A binder for this site on the viral DenA endonuclease II has to satisfy a mixed surface, where lysine and arginine charges sit beside polar groups and aromatic rings. Any polar group it covers loses water and needs a new partner.

Target sequence: MSDLTKFGFKKMCDLSLDKEGKIDRSFVKPKQMTFVLYAFVVNGVVHYIGKTNDLWKRFDTYRNSKNWKNAFVSNQIKTDLLEKTIAKTGVELYVKECPTFFIGSNSKAITVTSMHLEEPKVIKHFNPEWNKHYAKYQRAVPKSY

Starting binder: MEKLVTKEQVEKAIERVEKTNPLSEEKRKEVREIFEKLIGHPVNDAEAYLEDQADILAYEVAEELIEILN

The two are predicted to dock like this:
Amino acid sequence: MSDLTKFGFKKMCDLSLDKEGKIDRSFVKPKQMTFVLYAFVVNGVVHYIGKTNDLWKRFDTYRNSKNWKNAFVSNQIKTDLLEKTIAKTGVELYVKECPTFFIGSNSKAITVTSMHLEEPKVIKHFNPEWNKHYAKYQRAVPKSY
Amino acid sequence: MEKLVTKEQVEKAIERVEKTNPLSEEKRKEVREIFEKLIGHPVNDAEAYLEDQADILAYEVAEELIEILN
């Protein structure tokens, strides 16, 4: 996938389901992939772009949201589509580690990441079908602050 | 058992947001409404929800709670 590579993404794995039918998370360890963009690719086409502070924690929700009694419906919908697509056609996972740096004075550091600026531009470029589909479940946050 | 978002965590996050982010009264009420919806959700479920929000300004507010949850 040359376009994803030009944005700095690298293929991490082919996603799979484990013996319980849950999305296998063994491809990543806690805090291994932090402040990243991730992409789901189906038959060579980018279907979804997302971001996360910790890929391992994000996939905890992809594994479990359908089994949690009070999970957000938006998380359950995303999990269900991903599970079904893995099982039917296969899904490749691509990941881009976003630049991070620390700023601060007086011995305190604040983590700064470009992740939040990069994601919308990458989404605009690829216009992925699942991002369009999910947009009706997201709440807009006003820009006034 | 998964850890759940508590009211105490939400109140702490709201306090931090109000100290560090100059929001109108209307926007502060909106932030409170969003954060209060998270109470009782598994921590990782709530974090995924917040990470999936589209607007960077919303995300910087959301990070105050994400830090407390971790």
């Amino acid at each position: 996938m040359s376009d994803l590579t030009k944005f700095g993404f690298k293929k991490m794995c082919d996603l799979s389901l484990d013996k319980e039918g849950k999305i296998d998370r063994s491809f990543v360890k806690p805090k291994q992939m932090t402040f990243v963009l991730y992409a789901f690719v189906v038959n060579g086409v980018v279907h979804y772009i997302g971001k996360t502070n910790d890929l391992w924690k994000r996939f905890d929700t992809y594994r479990n949201s359908k089994n949690w009694k009070n999970a957000f419906v938006s998380n359950q919908i995303k999990t269900d589509l991903l599970e079904k697509t893995i099982a039917k056609t296969g899904v490749e996972l691509y990941v881009k580690e976003c630049p991070t740096f620390f700023i601060g004075s007086n011995s305190k550091a604040i983590t700064v990441t470009s992740m939040h600026l990069e994601e919308p531009k990458v989404i605009k470029h690829f216009n992925p079908e699942w991002n369009k589909h999910y947009a009706k479940y997201q709440r807009a946050v006003p820009k006034s602050y | 058992m998964e850890k759940l978002v508590t009211k105490e965590q939400v109140e702490k996050a709201i306090e931090r947001v109000e100290k560090t982010n100059p929001l109108s009264e209307e926007k502060r009420k909106e932030v409170r409404e969003i954060f209060e919806k998270l109470i009782g959700h598994p921590v990782n479920d709530a974090e995924a929800y917040l990470e999936d929000q589209a607007d960077i300004l919303a995300y910087e507010v959301a990070e105050e709670l994400i830090e407390i949850l971790n």

All structures and effects on binding here are computational calls from a model, not measurements. Each mutant is built on, and compared with, the best design so far, called the template.

The predicted binding change for G40L+Y49W+D52L+Y59M is a large decrease, and the model cannot place the mutant reliably. In the template, binder Asp52 forms salt bridges with target Arg58 and Lys78, which leucine cannot do. The other substitutions disturb contacts with target Asn70, Phe72 and His116, so no single cause can be assigned.

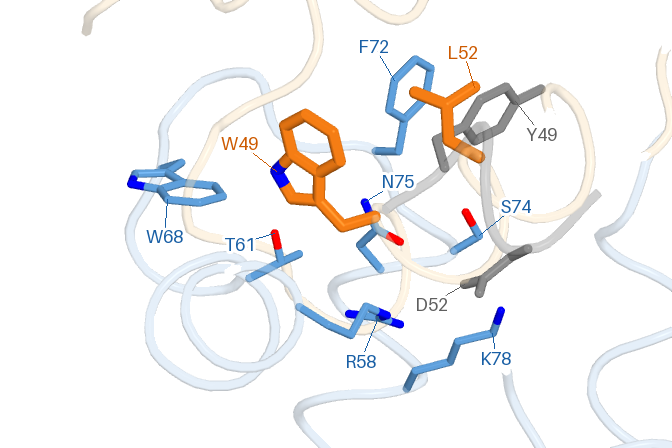
D52L and Y49W laid onto the template's pose near target Arg58, Phe72 and Lys78, with old side chains gray, new ones orange and target residues blue. The close-ups each come from a single predicted structure, whose polar contacts are dashed; a bond that most other predictions lack is treated as absent in the text.

Put simply, E51K is predicted to make the binder stick less tightly. Binder Glu51, in helix 3, hydrogen-bonds along the target's Lys51, Thr52 and Asn53. Lysine bonds only to target Asn53 and leans against His116, while binder Asp52 loses its salt bridge to target Arg58. A positive charge probably suits this basic neighborhood poorly.

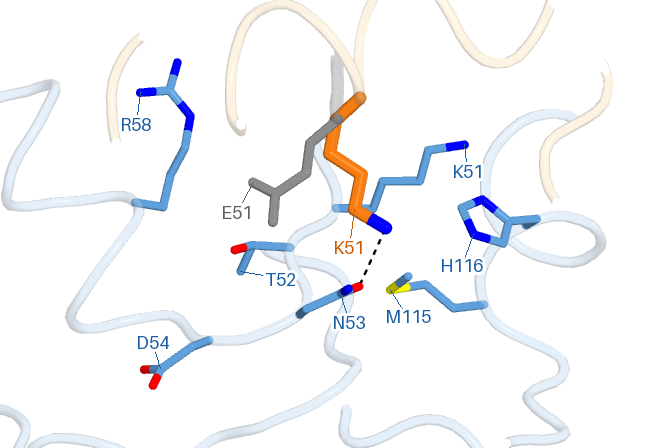
E51K beside target Lys51, Thr52, Asn53 and His116.

With the template as baseline, H41R leaves predicted affinity about level. Binder His41, in the loop before helix 3, covers target Asn70, Ala71 and Phe72 and bonds to the Asn70 backbone. Arginine stays against Phe72 and bonds to the Ala71 backbone instead, apparently an even trade.

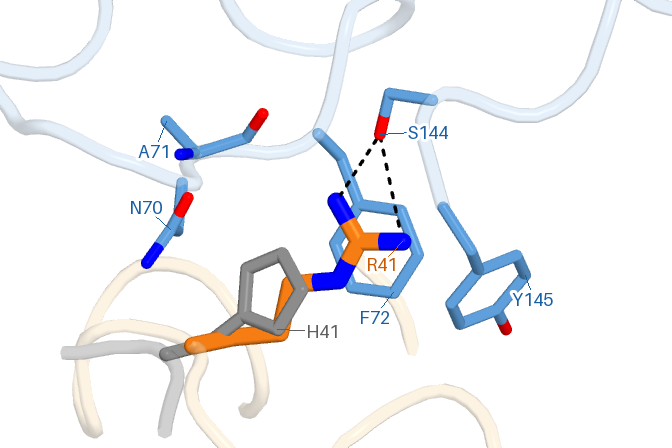
H41R beside target Asn70, Ala71 and Phe72.

For H41K+Y49F+N70Q, the computed change in binding is essentially none. The new lysine keeps the bond to the target's Asn70 backbone, and binder Phe49 still meets target Phe72, suggesting that the tyrosine hydroxyl is dispensable. At the binder's C-terminus, Gln70 only grazes target Lys57, to which asparagine was hydrogen-bonded.

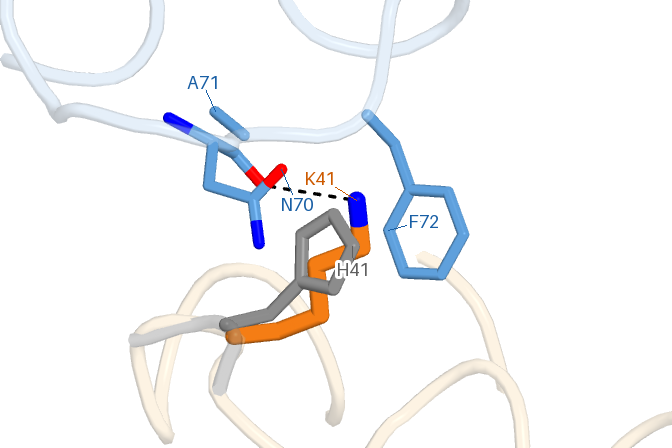
H41K beside target Asn70, Ala71 and Phe72.

E2M+P22I+D52N should, by the model, loosen the binder's hold. Binder Asn52 trades the aspartate's salt bridges and its backbone bond to target Gln138 for a hydrogen bond to target Lys78. The lost charge is a likely cause, though binder Met2 also gives up contact with target Trp68, and Ile22, away from the interface, could affect the fold.

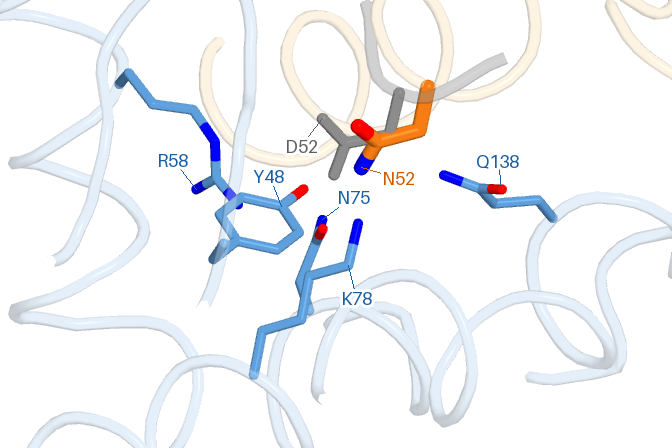
D52N among target Arg58, Lys78 and Gln138.

Against the template, L23D+N44Q+Y59H+I66Q sharply lowers predicted affinity and leaves the binding mode uncertain. Binder Asn44 was hydrogen-bonded to target Asp60 and Thr61, and binder Tyr59 lay against target Lys51 and His116. The other substitutions make hydrophobic positions polar and may weaken the binder's fold, but the effects cannot be separated.

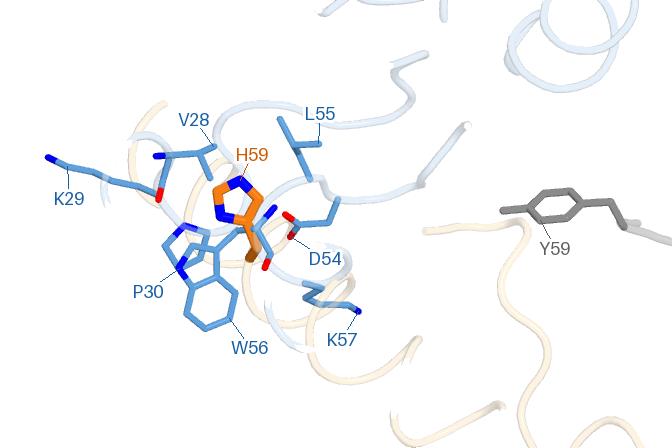
Y59H laid onto the template's pose, with target Asp54, Trp56 and Lys57 drawn.

The modelled change for L38A+D45W+D52F is a steep drop in binding, with no dependable complex. Binder Asp45 normally nestles against target Trp68 and Ala71 and bonds to Asn75 and the Phe72 backbone, a polar niche that tryptophan probably overfills. The mutant also removes the charge at binder position 52 and trims Leu38, a partner of target Phe72.

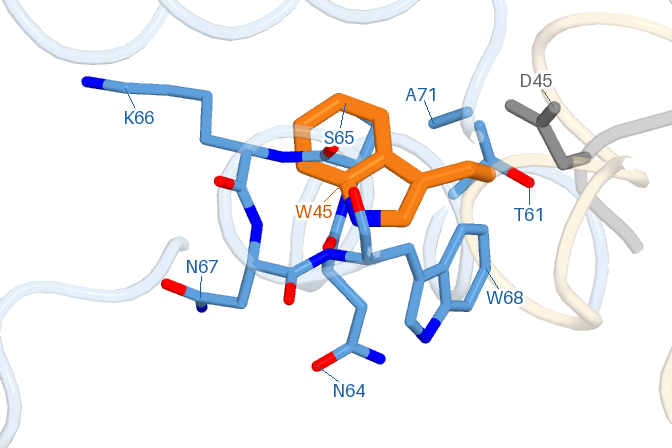
D45W laid onto the template's pose near target Thr61, Trp68 and Ala71.

In short, Y49T is predicted to make the binder stick far less tightly, and its placement becomes unreliable. Binder Tyr49 rests against target Phe72. Since phenylalanine is tolerated here, the likely loss is the aromatic ring, which short, branched threonine cannot replace.

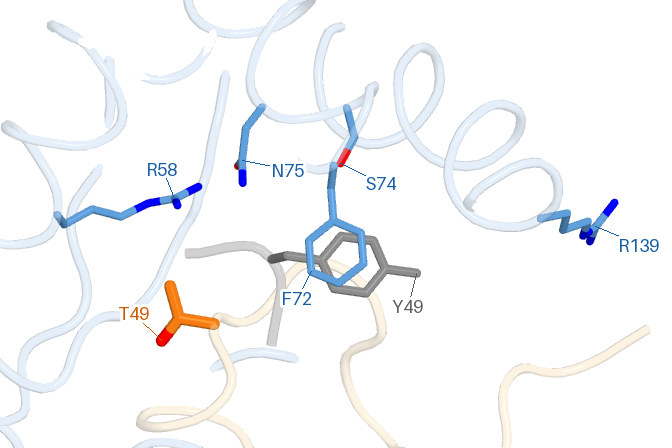
Y49T near target Phe72, Ser74 and Asn75.

Relative to the template, G40Y+H41F+P42V greatly lowers computed affinity and yields no trustworthy structure. This binder loop normally follows target Trp68 through Phe72. Glycine and proline may set its shape, and phenylalanine lacks the hydrogen-bond donor shared by histidine, arginine and lysine; either loss could matter.

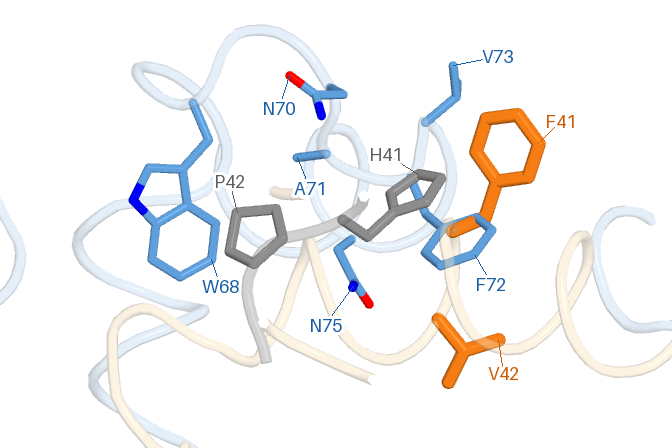
P42V and H41F laid onto the template's pose near target Trp68, Asn70 and Phe72.

The predicted binding change for A48S is an increase. Binder Ala48, in helix 3, sits against target Arg58 and Thr61. Serine keeps that fit and adds a hydrogen bond to Thr61, so the gain plausibly comes from supplying a polar partner with little added bulk. This mutant becomes the template.

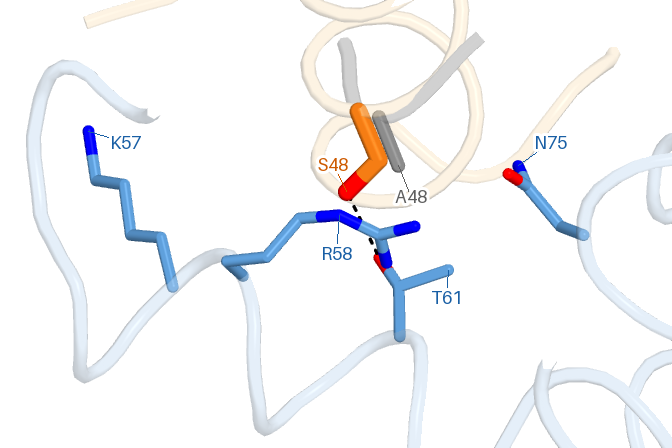
A48S beside target Arg58 and Thr61.

Put plainly, A46L is expected to make the binder stick much less tightly, and the model finds no convincing placement. Binder Ala46 only brushes target Phe72, so its contacts explain little. Leucine may crowd that ring or the binder's own interior.

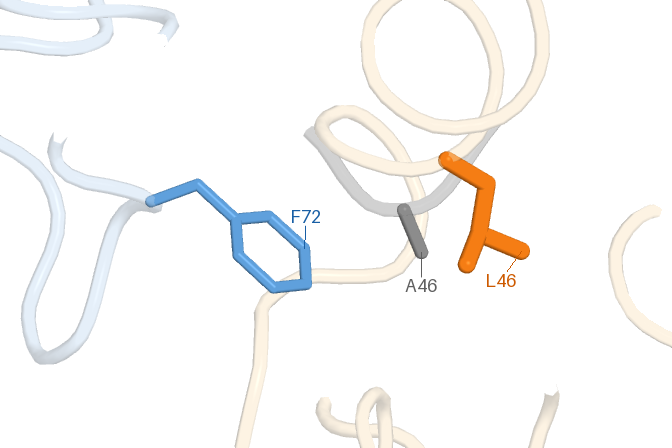
A46L near target Phe72.

With the template as baseline, A46I also cuts predicted affinity heavily and leaves the complex unresolved. The same result from a differently branched side chain suggests that binder position 46 has little spare room.

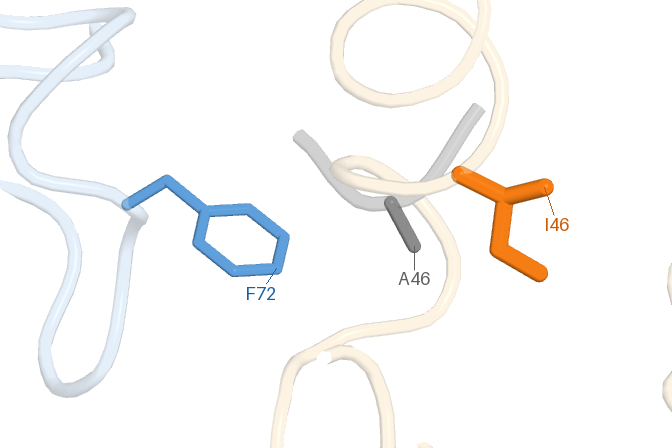
A46I near target Phe72.

For N44D+A58P+E64Q, computed binding increases. At the start of helix 3, binder Asp44 gains a salt bridge to target Lys57 and keeps its backbone bond to Thr61, although the hydrogen bond to Asp60 gives way to a close approach of like charges. The salt bridge may outweigh that repulsion, but binder Pro58 and Gln64, which make no lasting target contact, could also contribute. All three substitutions enter the template.

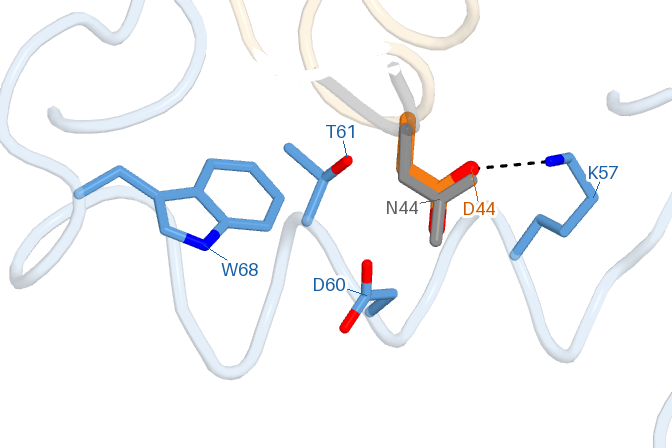
N44D among target Lys57, Asp60 and Thr61.

L38M+H41R+Q53N+A54P is predicted to make the binder stick more tightly. Binder Met38 and Arg41 both meet target Phe72, and Arg41 keeps the bond to the target's Asn70 backbone. Binder Asn53 hydrogen-bonds to target Gln138, which glutamine merely skimmed, while Pro54 has little contact and may stiffen the loop. H41R alone was neutral on an earlier template, hinting that the gain lies elsewhere, though none of the others is isolated. The whole set is carried forward.

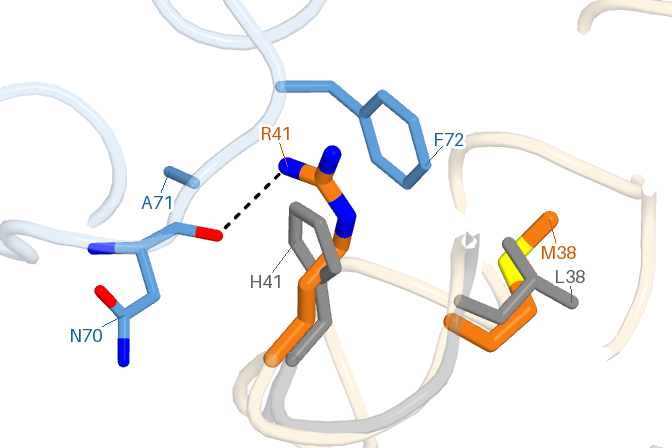
H41R and L38M beside target Asn70, Ala71 and Phe72.

Compared with this template, K27E+V31D+P58I lowers predicted affinity severely, with no credible docked structure. None of these binder positions had a persistent target contact, so the interface offers no explanation. Aspartate in place of Val31 might destabilize helix 2.

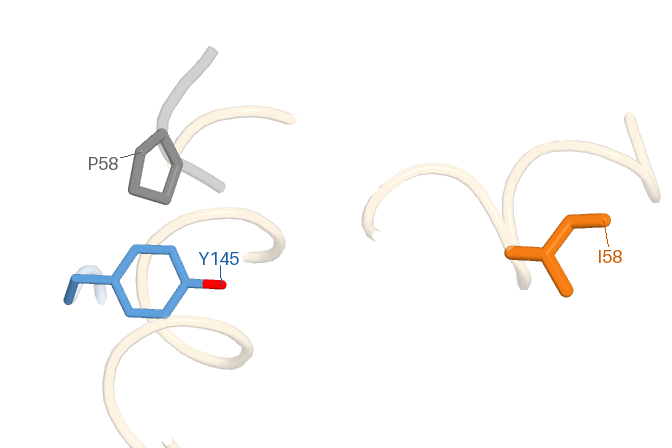
P58I laid onto the template's pose, with target Tyr145 drawn.

The computed change for D44N+D45L+E51Y+L57I is a large decrease in binding, and the mutant's position is uncertain. It removes the binder carboxylates that engage target Lys57, Asn75 and Thr52. Asn44 was compatible with earlier templates, so suspicion falls more on positions 45 and 51, though Ile57, off the interface, cannot be excluded.

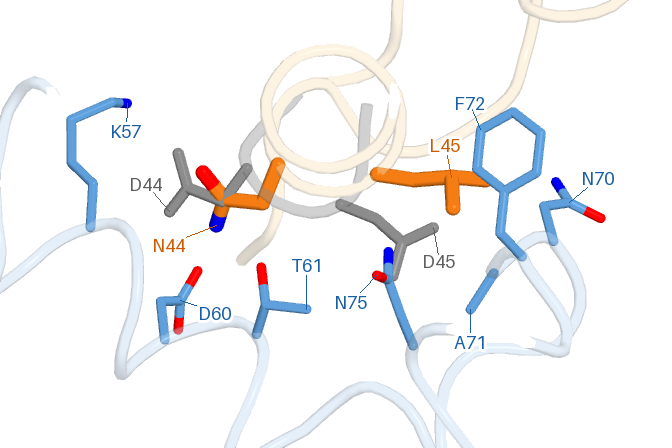
D45L and D44N laid onto the template's pose near target Lys57, Phe72 and Asn75.

Simply put, E51D makes the modelled binder stick less tightly. The shorter acid loses glutamate's bonds to target Thr52 and the Asn53 backbone, and makes only a backbone bond to target Lys51. New bonds from binder Ser48 to target Arg58 and from binder Tyr49 to the target's Ala140 backbone apparently do not compensate. Reach seems to matter here as well as charge.

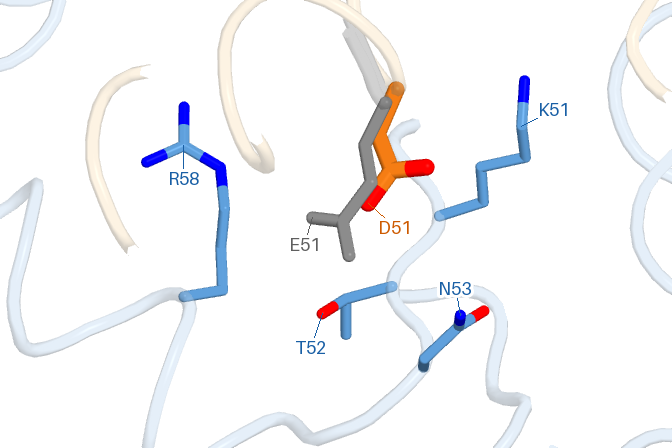
E51D beside target Lys51, Thr52 and Asn53.

Taking the template as baseline, S48Y+E51R+P58F+N70T greatly lowers predicted affinity. The binder shifts on the target: its Tyr48 bonds to target Thr52 instead of Thr61, and its Arg51 lies against target Lys51 and Asn53 without glutamate's hydrogen bonds. Binder Asp44 also loses its hold on target Thr61. Bulk at 48 and reversed charge at 51 are plausible causes, since binder positions 58 and 70 have little or no target contact.

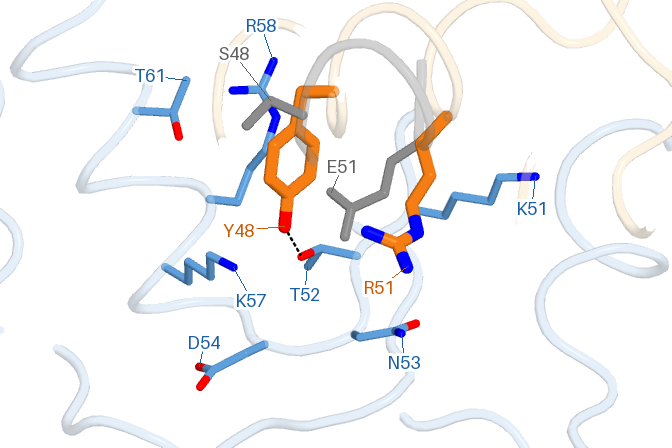
S48Y and E51R among target Lys51, Thr52, Arg58 and Thr61.

The predicted binding change for P42F+D44Q+D45Y is a large decrease, with no reliable arrangement of the chains. Binder Pro42 was seated against target Trp68 and Asn70, and Gln44 cannot form the salt bridge to target Lys57. Tyrosine probably fits the polar niche of binder Asp45 badly, although that position is never changed alone.

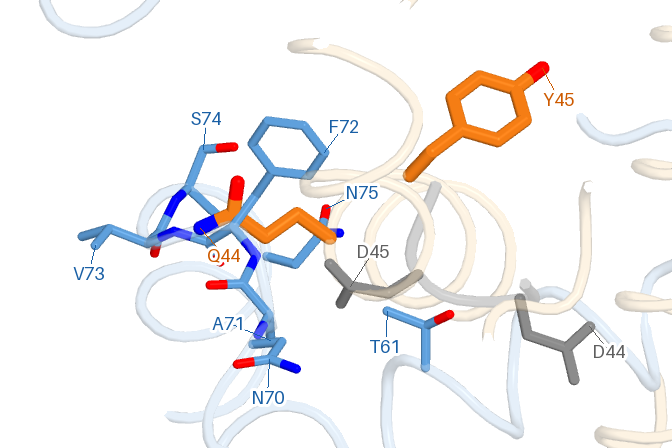
D45Y and D44Q laid onto the template's pose near target Thr61, Phe72 and Asn75.

The best design overall carries L38M+H41R+N44D+A48S+Q53N+A54P+A58P+E64Q. It is predicted to bind far better than the starting binder, and the model is confident in its interface.

Final binder: MEKLVTKEQVEKAIERVEKTNPLSEEKRKEVREIFEKMIGRPVDDAESYLEDNPDILPYEVAEQLIEILN

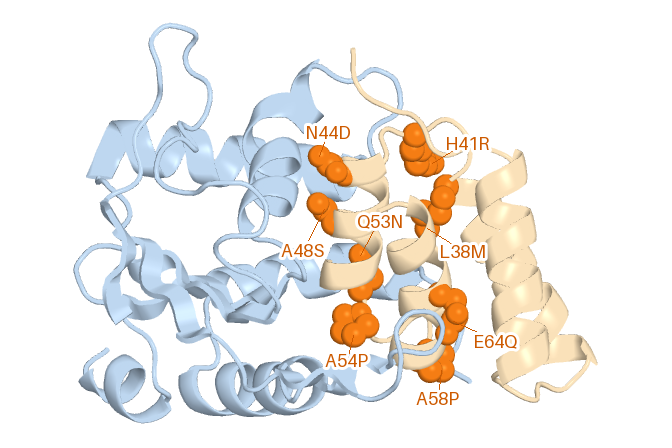
The final complex, with the target pale blue, the binder pale orange and side chains that differ from the start as orange spheres.

For this target, the predictions favor an acidic face on binder helix 3: Asp44 and Glu47 toward target Lys57, Asp52 between target Arg58 and Lys78, Asp45 at target Asn75, and a full-length Glu51 reaching target Thr52. Among these acids, they favor a small hydroxyl at 48 for target Thr61, alanine at 46, and tyrosine or phenylalanine at 49 against target Phe72.

Around the helix, the favored design has methionine at 38 and keeps Gly40 and Pro42, with histidine, lysine or arginine all tolerated at 41. Binder Asn53 meets target Gln138, and binder Tyr59 and Glu63 engage target His116. The clearest things to avoid, each tested alone, are larger hydrophobic residues at 46, threonine at 49, and a shorter or positive side chain at 51. Combined mutants also argue, less directly, against bulk at 45 or 48 and against removing the charge at 52.